# Mutating a nanobody against a bacterial phosphatase

The target is a bacterial phosphotyrosine protein phosphatase.

Target sequence: MKKLLFICSQNKLRSPTAEAIFSEYAGLEAESAGLNHDAEVPVSPELIQWADMIFVMEKVHRNKLSKKFQHFLKNKRVVCLNIPDEYDYMDDALIKLLKNKVLPILGTY

Starting nanobody, numbered sequentially along its chain: QVQLVETGGGLVQPGGSLRLSCTASGFTVNDRIMTWYRQAPGKQRELVAVIQKYSDRTNYTDSVRGRFTISRDNTKNMVYLQMNSLKPEDTAVYYCNVLFGDSWGQGTQVTVSS

Computed backbone of the complex, before any changes:
Amino acid sequence: MKKLLFICSQNKLRSPTAEAIFSEYAGLEAESAGLNHDAEVPVSPELIQWADMIFVMEKVHRNKLSKKFQHFLKNKRVVCLNIPDEYDYMDDALIKLLKNKVLPILGTY
Amino acid sequence: QVQLVETGGGLVQPGGSLRLSCTASGFTVNDRIMTWYRQAPGKQRELVAVIQKYSDRTNYTDSVRGRFTISRDNTKNMVYLQMNSLKPEDTAVYYCNVLFGDSWGQGTQVTVSS
């Protein structure tokens, strides 16, 4: 079981969409969180430790994650997907973009 | 076989409320990510609400966030959509399904009009 953590700012649109998609794949567990203090589910050390791989949506998220959680990211793979904040929750275009960017990184699915 | 029966639709004034029900058979709703979709005349079906499997975690599109609430009753194998502060833009046929499911019920018509 590979454990995926998806991170954006607010945990309302992009990262929860990724969580829903990849929760439906056999062999995957997905969770999502946000980096802003008022996010729906804030990023925590427990979530970082739980994850096998961490995906952030933009470079600003990677930088903020590293700054705030440096000690917990040692030996963690963090991937930036470069997906802008232009999509509603479960937007079809966002779903296609997430699959196209994430699945090759995971290998065969 | 997956079967889904939606009920609870009707005609309501703007600002009103409705509660939709989804009776599922052929699977356990707690084992699947459950969704509500809606389809307005001439438009594509769009997802509006999600409830996660094995938890009560939910999410919504921005057009319904704060007004609609998806919930589940595992003892009855049912899913609900509480719709508050209804607007004419919410007029549609509403369907429940498993996420990415291909089996659709008849849906239930919601009409919001003065």

All structures and binding effects here are computed predictions, not measurements.

## CDR2 and its neighboring loops

Does binding survive the nanobody mutation T58S intact? Yes, and it is predicted to improve, so this mutant becomes the parent sequence. Neither threonine nor serine at this CDR2 position touches the target consistently, so contacts do not explain the gain.

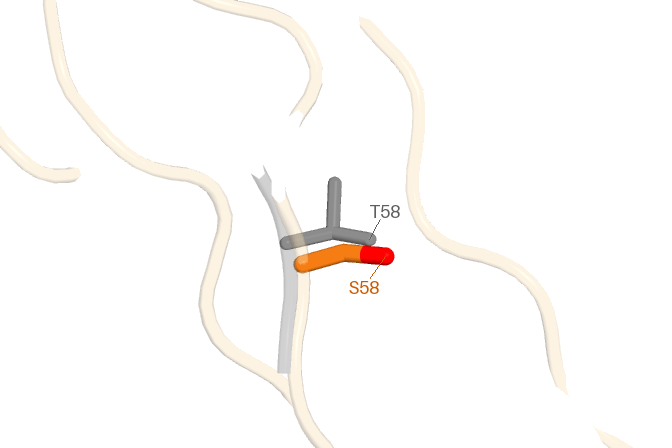
T58S, with the old side chain gray and the new one orange; target residues, blue in close-ups, are too distant to appear. Each close-up shows one of several predicted models, with close polar atoms joined by dashes; a bond that most other predictions lack is treated as absent in the text.

Would a K53Q/F100M mutant lose its grip on the target? Yes, its predicted grip loosens greatly, with no reliable pose. In the parent sequence, K53 in CDR2 forms a salt bridge with target E24, while F100 in CDR3 rests against target I21 and M90. Losing either the charge or the aromatic ring could be responsible.

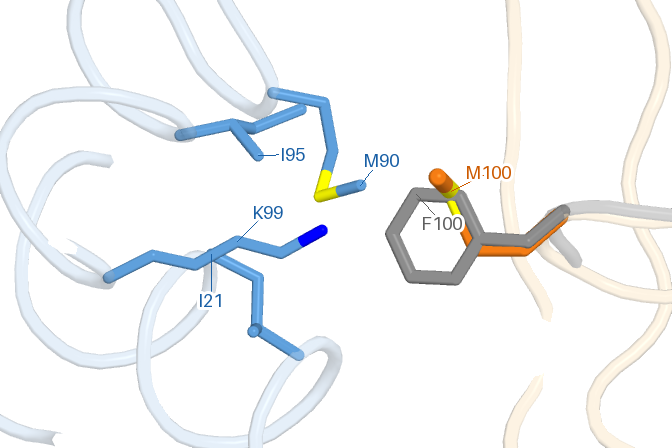
F100M overlaid on the parent pose, near target I21, M90, I95 and K99.

Is R57Y an improvement or a regression? It is a large predicted regression. Nanobody R57 in CDR2 pairs with target E19 and E31, whereas the mutant cannot be placed with confidence. A neutral tyrosine probably cannot replace the positive charge between these carboxylates.

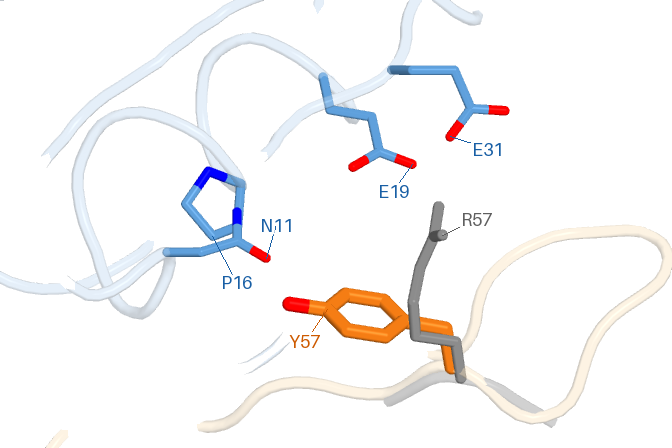
R57Y overlaid on the parent pose, near target N11, P16, E19 and E31.

Does S55T gain or lose affinity? Neither: predicted affinity is about the same, and the parent sequence keeps serine. This CDR2 position has no lasting target contact before or after, which may be why an extra methyl group matters little.

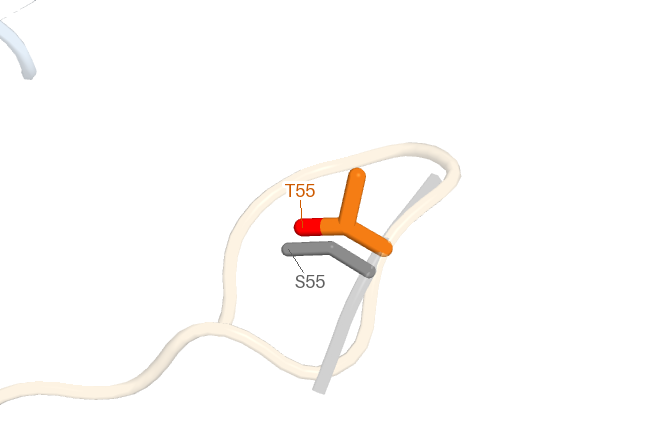
S55T, with no target residue near enough to draw.

Should I expect N59S with F100Y to leave binding intact or change it? Expect a large change for the worse, with no dependable pose. Nanobody N59 hydrogen-bonds to the backbone of target K12 and leans on target Y89. Serine may be too short for this, or tyrosine's hydroxyl may suit the nonpolar surroundings of nanobody F100 poorly.

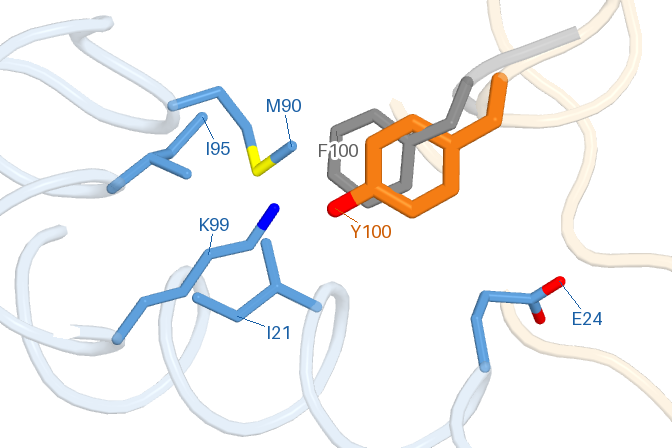
F100Y beside target I21, E24, M90, I95 and K99.

Does R32H with L99Y make a stronger binder, a weaker one, or no change? The prediction is a much weaker binder, of uncertain placement. R32 in CDR1 forms a salt bridge with target E24, and L99 in CDR3 sits against target A20 and M90. Histidine is mostly neutral and tyrosine is bulkier than leucine, so either could hurt.

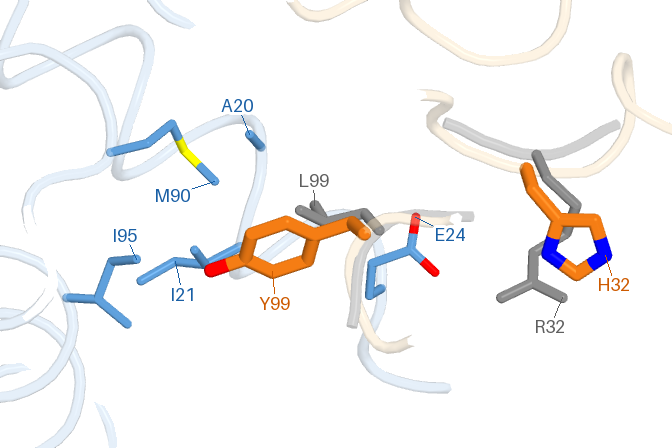
R32H and L99Y beside target A20, I21, E24, M90 and I95.

## CDR2 at the target's glutamates

Does binding survive V50M with R57Y? No, modelled binding weakens sharply, and no convincing pose emerges. Nanobody V50 normally touches target Y89, and nanobody R57 bridges target E19 and E31. Since R57Y alone is already very damaging, this says little about methionine at position 50.

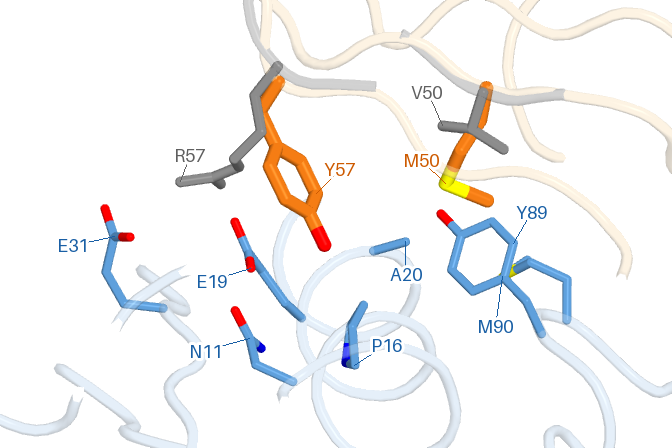
V50M and R57Y overlaid on the parent pose, with target residues including E19, E31, Y89 and M90.

Would a K53R/N59R mutant lose its grip? No, its predicted grip tightens, and it becomes the parent sequence. Like lysine, nanobody R53 bonds to target E24 and the backbone of target S23. Nanobody R59 gives up asparagine's bond to target K12 but hydrogen-bonds to target N11 and S32, lies against target P16 and Y89, and forms salt bridges with target E19 and E40.

In CDR3, L99 and F100 gain contact with target E24, while L99 leaves target M90. The long, charged reach of R59 plausibly drives the gain, though the mutations are not tested separately here.

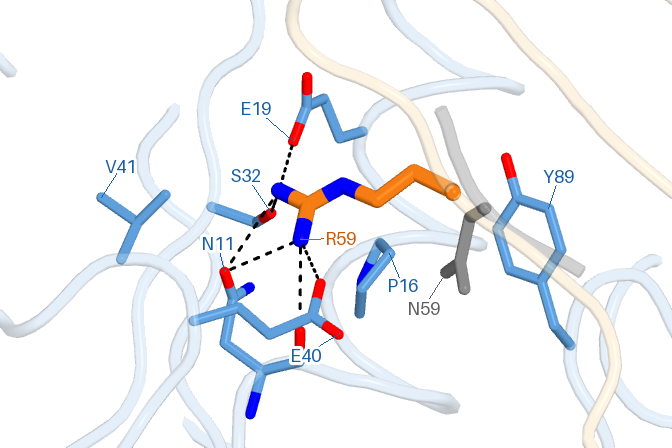
N59R among target N11, P16, E19, S32, E40, V41 and Y89.

Is S58L an improvement or a regression? It is a predicted regression, so serine stays. Nanobody S58 now grazes target E40, while leucine makes no persistent contact. So faint a contact does not clearly explain the loss.

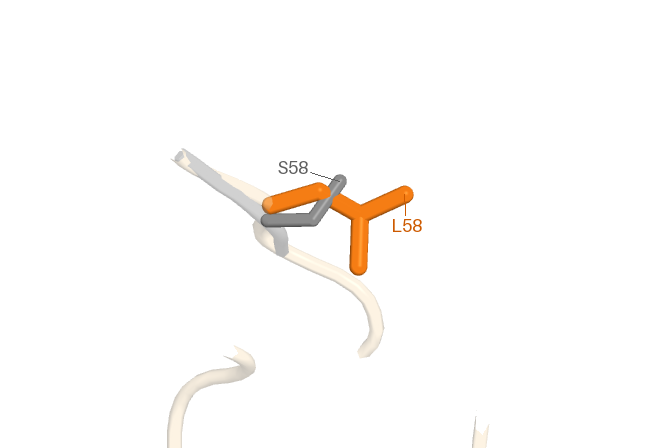
S58L, with no target residue close enough to show.

Does R57S with F100I gain or lose affinity? It loses a great deal of predicted affinity and has no trustworthy pose. Serine cannot reproduce arginine's salt bridges to target E19 and E31, and isoleucine replaces a ring lying against target I21, E24 and M90. Both may contribute.

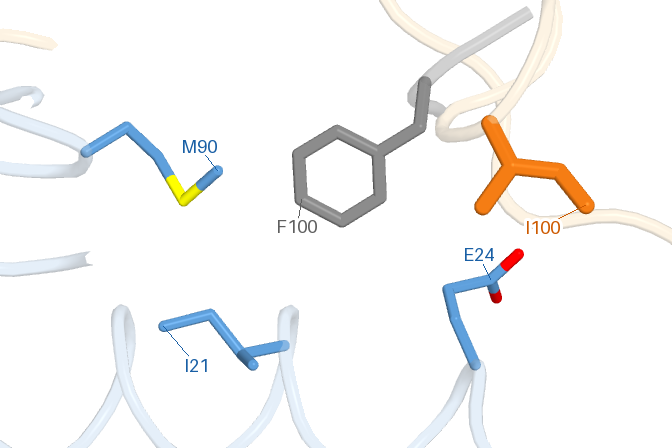
F100I overlaid on the parent pose, near target I21, E24 and M90.

Should I expect R57N to leave binding intact? No, expect it to become much worse. Nanobody N57 hydrogen-bonds to target E19, but the salt bridges with target E19 and E31 are gone. Together with R57Y, this suggests that a neutral polar group cannot stand in for arginine's charge and reach.

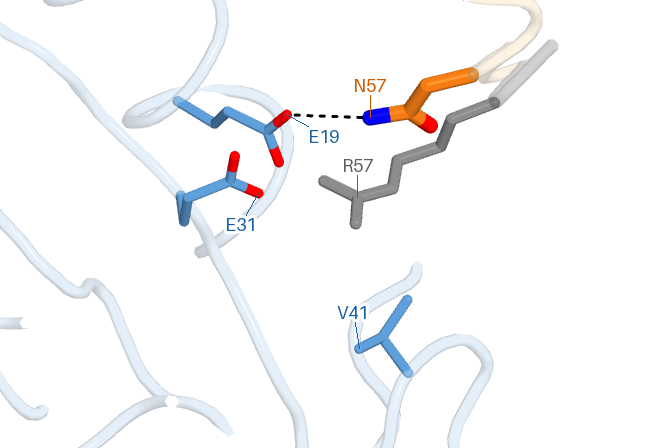
R57N beside target E19, E31 and V41.

Is the R59I mutant stronger, weaker or unchanged? It is computed to be far weaker, with no settled pose. Short, branched isoleucine offers nothing to replace arginine's hydrogen bonds to target N11 and S32 or its salt bridges to target E19 and E40, which probably explains the loss.

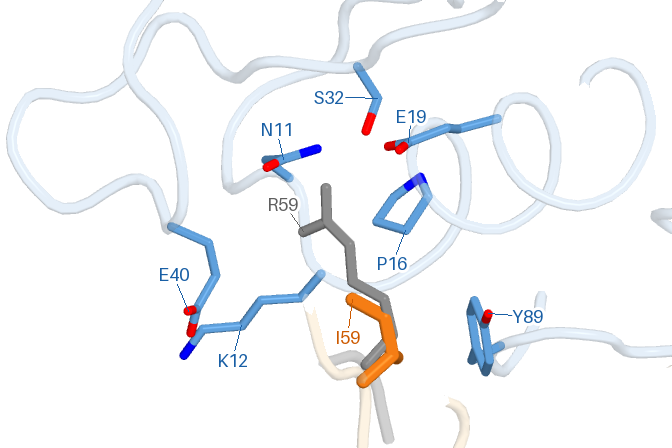
R59I among target residues including N11, E19, S32, E40 and Y89.

Does binding survive Q52N with S58R? No, it is predicted to weaken greatly. Nanobody N52 keeps glutamine's hydrogen bond to target E19, nanobody R58 loses serine's glancing contact with target E40, and nanobody R57 newly touches target V41. These small shifts leave the large drop unexplained.

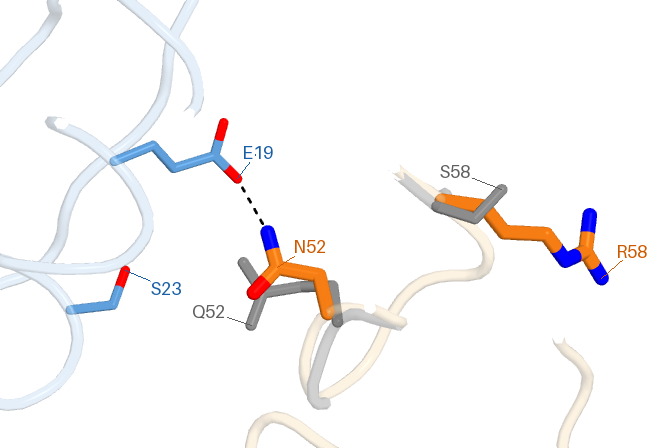
Q52N and S58R, with target E19 and S23.

Would a Q52M/R53K mutant lose its grip? No, its modelled grip tightens, making it the parent sequence. Nanobody M52 trades a hydrogen bond to target E19 for packing against target E19 and A20. The restored K53 keeps the bonds to target S23 and E24 and also nestles against that serine.

Nanobody I33 and L99 regain target A20 and M90 respectively, nanobody F100 shifts from target I21 to I95, and both CDR3 residues leave target E24. Flexible, nonpolar methionine may suit the helix surface around that alanine, but neither mutation can be credited alone.

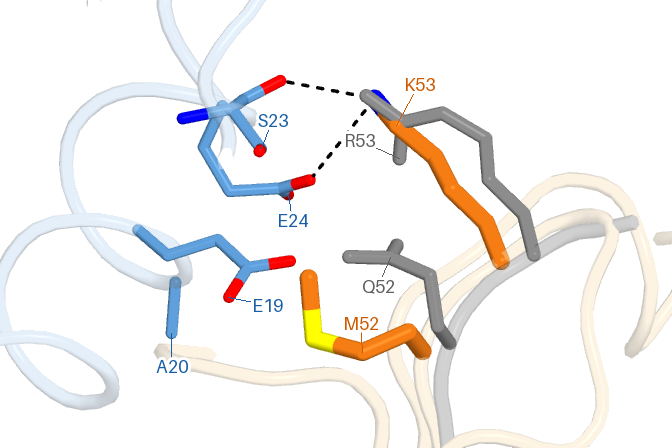
Q52M and R53K beside target E19, A20, S23 and E24.

## The CDR loops around the target helix

Is I33Y an improvement or a regression? It is a large computed regression. I33 in CDR1 contacts target A20 and E24, while tyrosine keeps only A20. Nanobody F100 gains target I21 and E24, but nanobody M52 loses its packing and nanobody K53 its hydrogen bond to target S23. The larger ring may push CDR2 away from the helix.

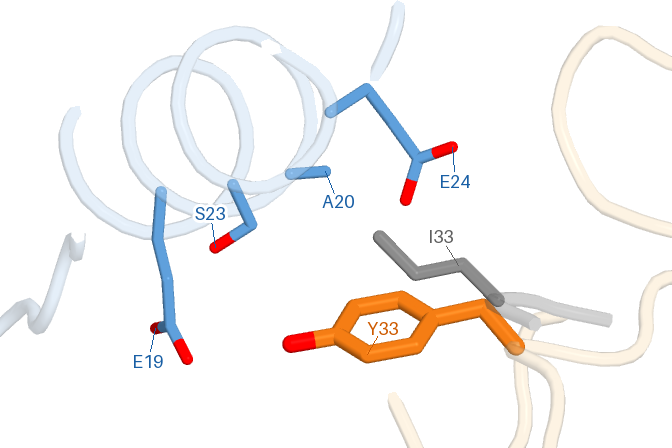
I33Y beside target E19, A20, S23 and E24.

Does R59V gain or lose affinity? Predicted affinity falls steeply, and the pose becomes uncertain. Like isoleucine, valine cannot supply arginine's polar links to target N11, E19, S32 and E40, again suggesting that a short hydrophobic side chain is not enough here.

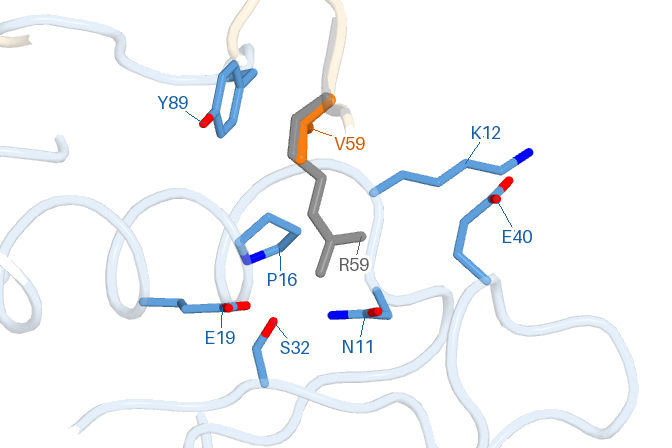
R59V among target residues including N11, E19, S32, E40 and Y89.

Should I expect L99A to change binding? Yes, expect it to worsen greatly. Nanobody L99 fits against target A20 and M90, whereas alanine only brushes target E24. Nanobody F100 picks up target A20 as nanobody M52 loses it, and framework residues T61 and D62 lose packing and a backbone hydrogen bond, respectively, with target D88. Leucine's bulk may help seat the whole nanobody.

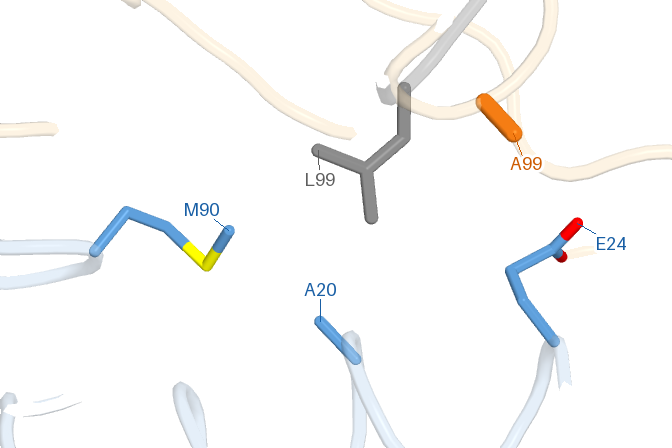
L99A beside target A20, E24 and M90.

Is the K53E mutant a stronger binder, a weaker one, or the same? It is predicted to be far weaker, with no credible pose. Lysine contacts target S23 and pairs with target E24, so glutamate probably turns an attraction into a repulsion.

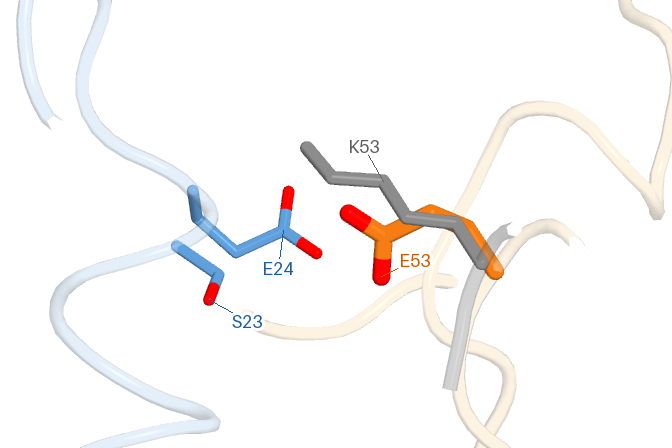
K53E beside target S23 and E24.

## The whole interface

Which design comes out best? The one carrying Q52M, T58S and N59R is predicted to bind far better than the starting nanobody, with moderate confidence in its modelled interface.

Its sequence: QVQLVETGGGLVQPGGSLRLSCTASGFTVNDRIMTWYRQAPGKQRELVAVIMKYSDRSRYTDSVRGRFTISRDNTKNMVYLQMNSLKPEDTAVYYCNVLFGDSWGQGTQVTVSS

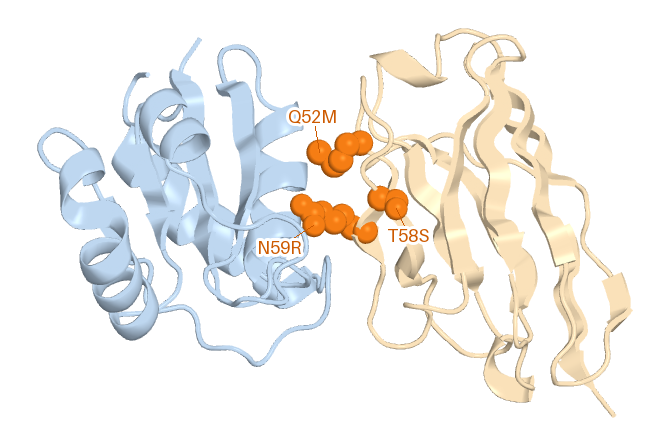
The final complex, with the target pale blue, the nanobody pale orange and the side chains changed from the start as orange spheres.

What does this target want from a binder? The predictions favor positive side chains facing its glutamates: nanobody R57 at target E19 and E31, nanobody R59 at target E19 and E40, and nanobody K53 or R53 at target E24, alongside nanobody R32.

They also favor medium-sized hydrophobic residues around target A20, supplied by nanobody I33, M52 and L99, and a small serine at position 58. Nanobody L47, V50 and F100 cover the patch formed by target Y89, M90 and I95, although none is tested alone.

The predictions argue against neutralizing position 57, placing a short hydrophobic residue at 59, reversing the charge at 53, putting a bulky ring at 33 or shrinking 99.